# Fitting a nanobody to a Sel1 repeat protein

The surface this nanobody covers is mostly helical, running from a patch rich in aromatic side chains to a stretch of helix near the C-terminus. It belongs to a Sel1 repeat family protein from Gammaproteobacteria. All structures here are computed, and the effects on binding are estimates that no experiment has tested.

Target sequence: MNQLNNTFSTWLHIAMLVTVSLSFTACVTTSPKMAEELQLGKRNFEAGYYKRAFQTLLPLAAAGKAEAEYAVGYMYYYGYGVAQDTDTGRFWINKAAEQKYPPAIKALQLMDQQANPAYRAKQQMELITPGVT

Starting nanobody: QVQLQESGGGLVQAGGSLRLSCAASGSISRAIRLGWYRQAPGKQRELVAAISSNGSTNYANSVKGRFTISRDNAANTVYLQMNSLKPEDTAVYYCNVDILPAFGEPEDYWGQGTQVTVSS

Numbering is sequential along each chain, with no antibody scheme applied. Every mutation is in the nanobody, and each candidate is built on and compared with the template, the best design so far.

## D98Y and P106D

These two CDR3 mutations together make little difference to predicted complex formation. D98 forms a salt bridge with target R120, whereas the tyrosine lies against target K106 and L110. P106 rests on target P103 and K106, and the aspartate finds no stable partner. The nanobody also shifts, gaining some contacts and losing others, so the changes may offset each other. The template stays.

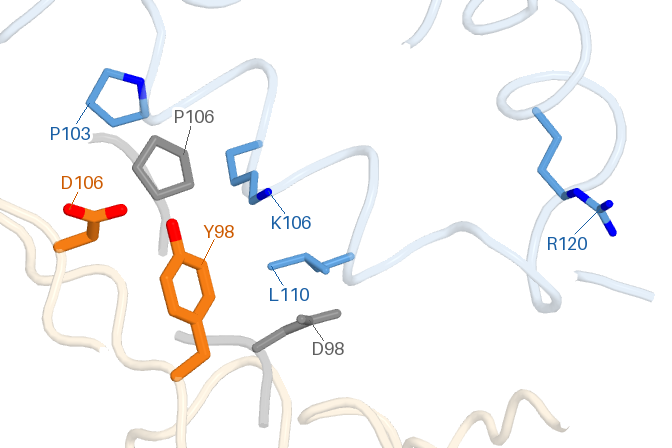
D98Y and P106D near target P103, K106, L110 and R120, with old side chains gray, new ones orange and target residues blue. Each close-up shows one of several predicted models, with close polar atoms joined by dashes; some don't hold up in repeat predictions, and the text doesn't count them.

## F103L

Compared with the template, the F103L candidate shows a loss of predicted affinity. F103, in CDR3, nestles among target K42, F45, L57 and A71. With leucine, no reliable binding position emerges. Leucine is hydrophobic too, so this pocket probably needs the size or flat face of the ring. Phenylalanine stays.

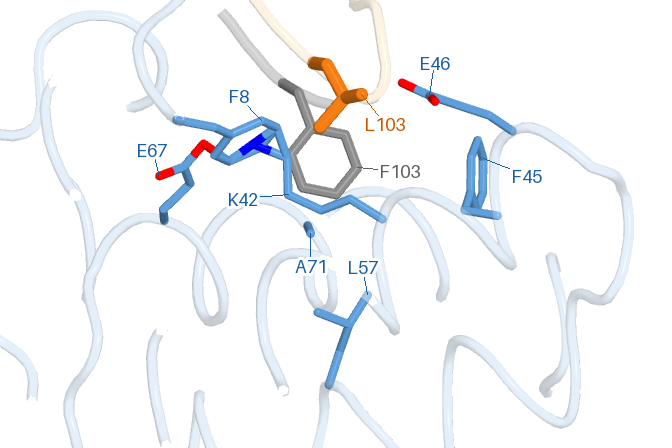
F103L with target K42, F45, L57 and A71.

## S53D

Here S53D raises predicted binding. The CDR2 serine only grazes target Y78 and Q114. Aspartate hydrogen-bonds to target Y77 and Y78 and leans against the latter. A longer polar side chain plausibly reaches partners that serine cannot, and this candidate becomes the template.

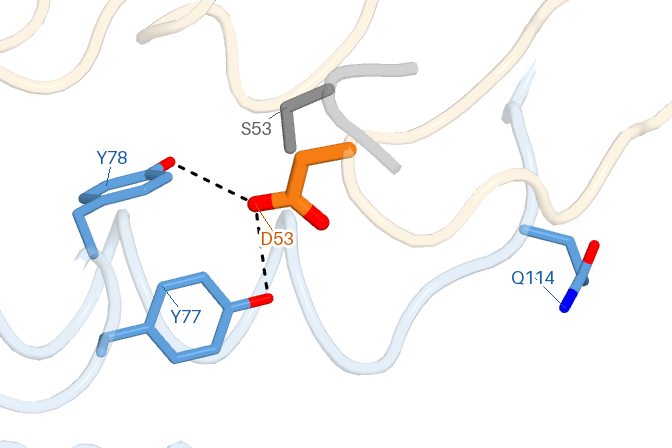
S53D beside target Y77, Y78 and Q114.

## N58V

With N58V, predicted affinity is about maintained. In the current template this CDR2 asparagine just brushes target Q114, and valine does the same. So marginal a contact seems indifferent to the change in polarity. The mutation is not kept.

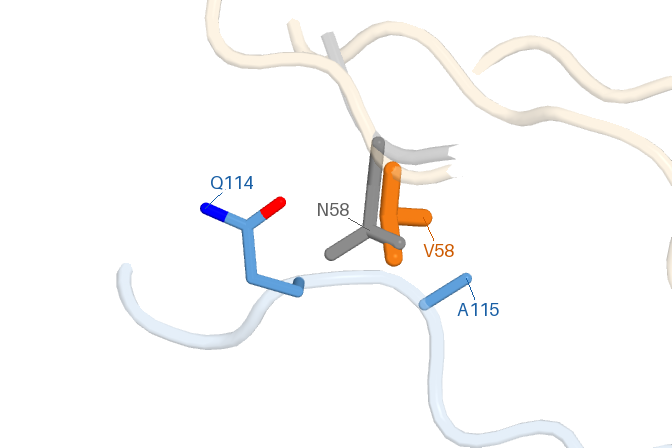
N58V near target Q114 and A115.

## F103D

The F103D mutant should bind far less avidly than the template. The ring's contacts with target K42, F45, L57, E67 and A71 give way to a complex that cannot be modeled with confidence. Aspartate removes the aromatic surface and would put a negative charge in a largely nonpolar pocket near target E67, which may explain so large a loss. F103 remains.

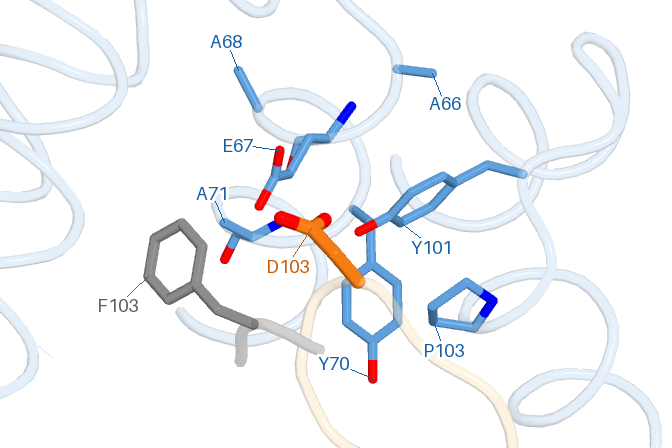
F103D, laid onto the earlier design's pose, near target E67, Y70 and A71.

## A102P

The predicted consequence of A102P for complex formation is a gain. Both alanine and proline sit against target F45 and Y74. Proline restricts the backbone, so it may hold CDR3 in a shape suited to these rings. Elsewhere, nanobody E105 gains a salt bridge with target K106, while D53 loses its hydrogen bond to target Y78. This candidate is the new template.

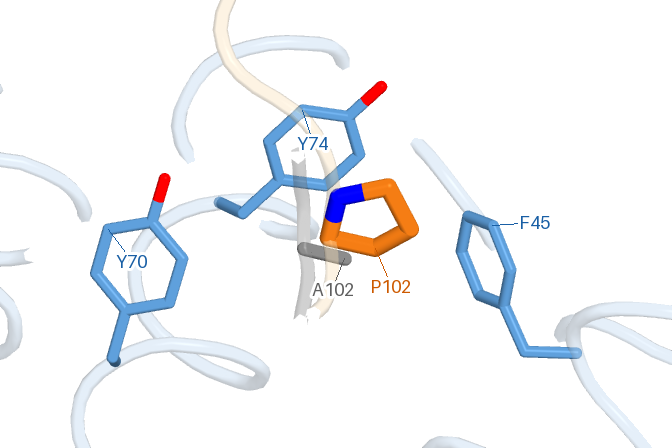
A102P beside target F45, Y70 and Y74.

## E105D

Relative to the template, the E105D candidate shows essentially no change in predicted affinity. The shorter CDR3 acid keeps the salt bridge with target K106 but loses contact with target P103, which apparently matters little. Glutamate stays for this round.

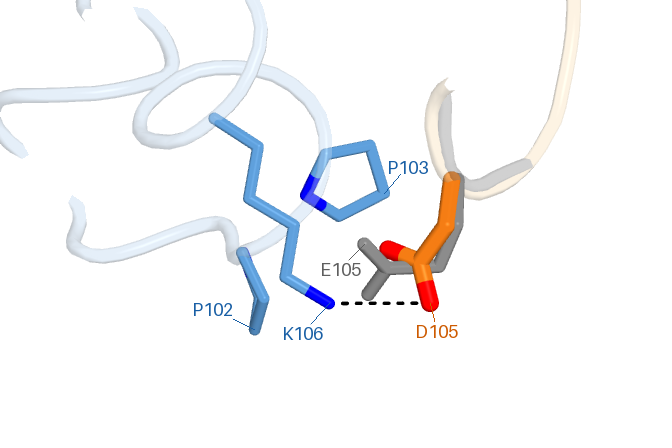
E105D near target P102, P103 and K106.

## L100F

L100F lowers predicted binding. The CDR3 leucine fits against target Y74, Y78 and A107, and phenylalanine also reaches target Y70, Y77, I93 and M111. Further along the loop, however, E105 loses its salt bridge with target K106, and P106 leaves target L110. The bulkier ring may win its contacts at the expense of the rest of CDR3. Leucine is retained.

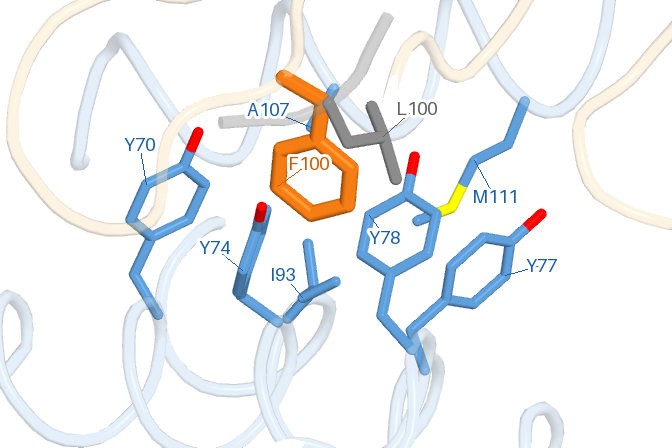
L100F among target Y70, Y74, Y77, Y78, I93, A107 and M111.

## S56R and P106Q

Predicted affinity worsens with S56R and P106Q. In CDR2, arginine hydrogen-bonds to the backbone of target Q114, where serine has no lasting contact. Glutamine keeps the proline's contacts with target K106 and L110 but loses P103. The binding position shifts, separating nanobody L100 from target Y74 and breaking the salt bridge from E105 to target K106. Either mutation could be responsible, and neither is kept.

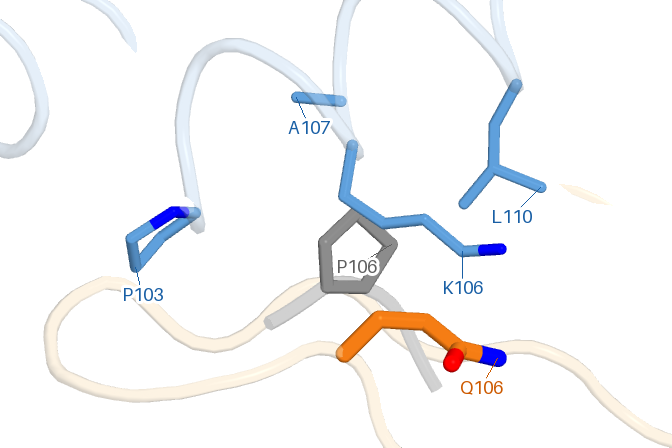
P106Q beside target P103, K106, A107 and L110.

## S56H and P102Y

This double mutant should bind less avidly than the template. Histidine, like serine, makes no persistent contact, and tyrosine meets target F45 and Y74 as proline does. Yet nanobody F103 loses touch with target F45, and E105 loses its salt bridge. Crowding by the tyrosine is plausible, though the pairing prevents firm attribution. The template is unchanged.

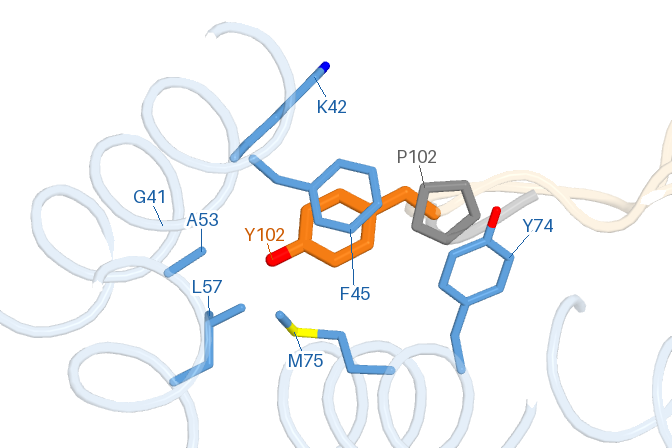
P102Y near target K42, F45, L57, Y74 and M75.

## P102M

For P102M, the predicted effect on complex formation is a loss. Methionine keeps the contacts with target F45 and Y74 and extends to A71 and M75. Nanobody F103 again loses target F45, and R30 loses a hydrogen bond to target Y80. A long, flexible side chain here may intrude on the neighboring phenylalanine's space. Proline stays.

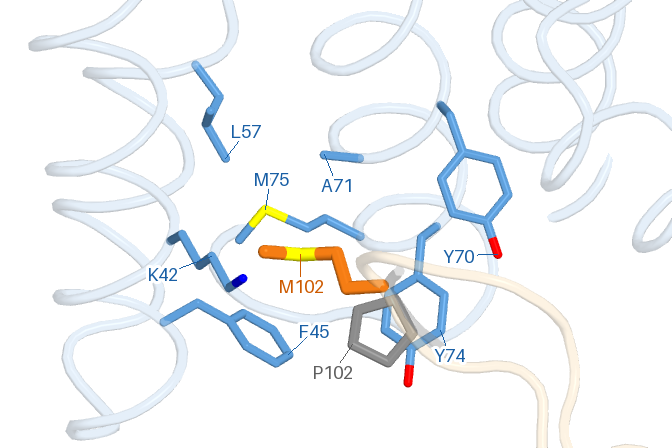
P102M among target F45, A71, Y74 and M75.

## R33S and P101R

Against the template, the candidate carrying R33S and P101R shows a gain in predicted affinity. R33, in CDR1, puts a positive charge close to target R120. Serine removes it and touches target Q114, which also gains hydrogen bonds from nanobody D53 and the I32 backbone. In CDR3, position 101 keeps its backbone hydrogen bond to target Y70. The salt bridge from E105 to target K106 disappears, as do the contacts of I32 and P106 with target L110.

Relief of charge repulsion is an attractive explanation, but neither mutation is tested alone. Both enter the template.

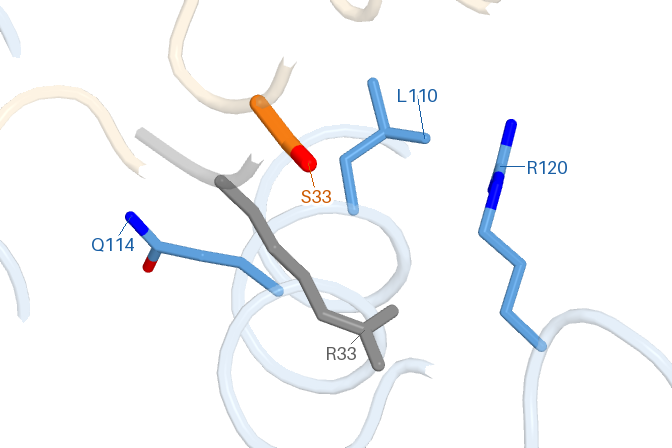
R33S near target L110, Q114 and R120.

## E105Q

Here E105Q increases predicted binding. The glutamate, now without its salt bridge, rests against target P103, while glutamine only skims target P102, P103 and K106. The contacts do not explain the gain, although shedding an unpaired charge at the interface edge might help. The mutation is carried forward.

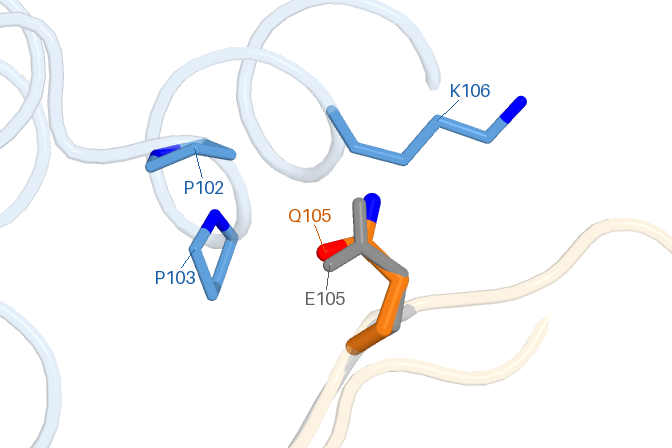
E105Q beside target P102, P103 and K106.

## D53N

Predicted affinity holds about level with D53N. Asparagine stays against target Y77 but lacks the aspartate's hydrogen bonds to target Y77 and Q114, and the I32 backbone loses its bond to that glutamine too. Neither the charge nor these bonds appears essential, so the earlier gain over serine may owe something to size and shape. Aspartate is retained.

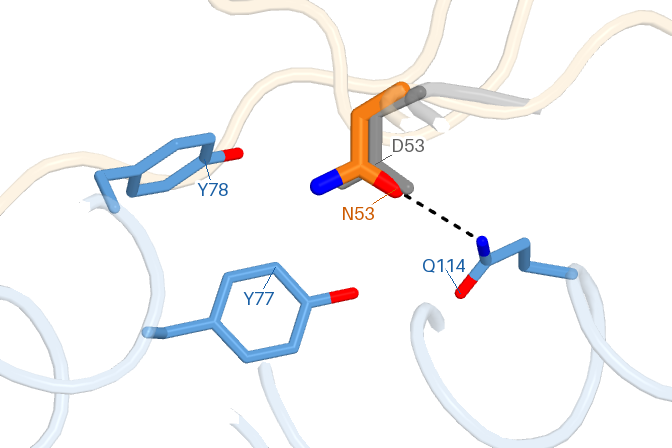
D53N beside target Y77, Y78 and Q114.

## R30G

The R30G mutant should bind much as the template does. The CDR1 arginine lies against target Y80 and makes a backbone hydrogen bond to target Y78, whereas glycine merely grazes Y78. Nanobody D53 meanwhile trades target Y77 for Y78. This edge of the interface seems able to rearrange at little cost. The template stays.

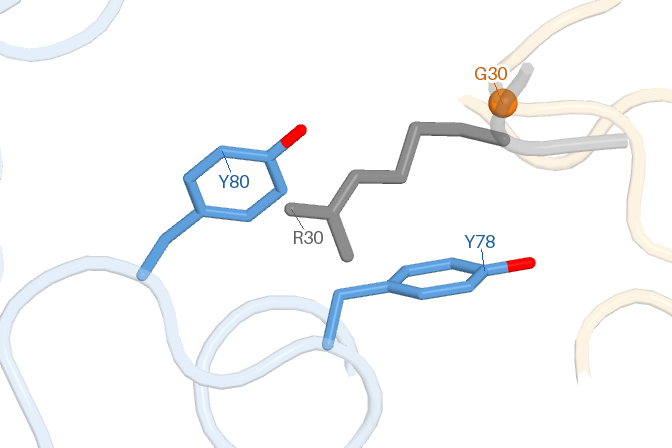
R30G near target Y78 and Y80.

## P102G

P102G is predicted to impair complex formation. Proline's contact with target F45 and Y74 dwindles to a light touch, and nanobody I32 and Y37 lose target Q114 and A121, respectively. Glycine offers no side chain and frees the backbone. Together with the other variants, this suggests that the position suits something compact and rigid. Proline is kept.

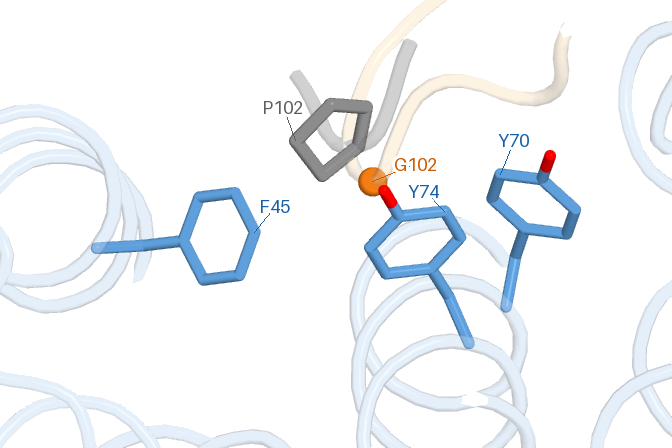
P102G beside target F45, Y70 and Y74.

## The best design and what the target wants

The best design carries R33S, S53D, P101R, A102P and E105Q. It is predicted to bind far better than the starting nanobody, with a confidently modeled interface.

Its sequence is: QVQLQESGGGLVQAGGSLRLSCAASGSISRAISLGWYRQAPGKQRELVAAISDNGSTNYANSVKGRFTISRDNAANTVYLQMNSLKPEDTAVYYCNVDILRPFGQPEDYWGQGTQVTVSS

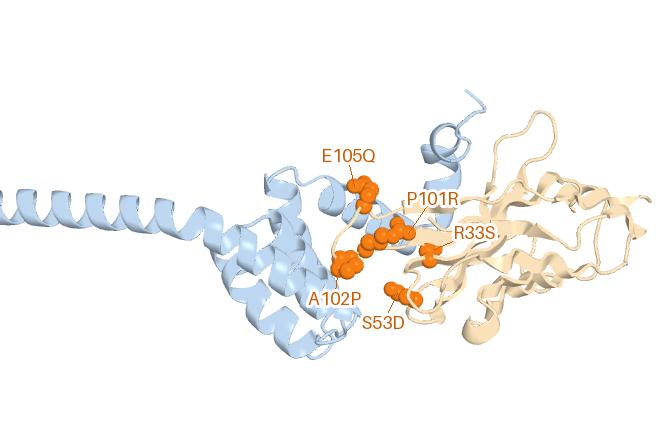
The final complex, with the target pale blue, the nanobody pale orange and side chains that differ from the start as orange spheres.

The predictions favor a closely fitted, nonpolar CDR3. They want phenylalanine at 103, in the pocket formed by target K42, F45, L57 and A71, and proline at 102, against target F45 and Y74. At 100, beside target Y74 and Y78, leucine is preferred to phenylalanine.

Around that core, they favor aspartate or asparagine at 53, next to target Y77, and neutral glutamine at 105 once the salt bridge there is gone. Serine at 33 and arginine at 101 are supported only as a pair. In the final model, nanobody D98 and D108 form salt bridges with target R120, while framework residues cover target P117, A121 and M125, though none of these contacts is tested in isolation. Positions 30 and 58 tolerate the substitutions tried.

The models argue against a smaller or charged side chain at 103, bulk or flexibility at 102 and, more tentatively, positive charge near target R120. Extra contacts at one position are no assurance of better predicted binding when neighboring residues lose theirs.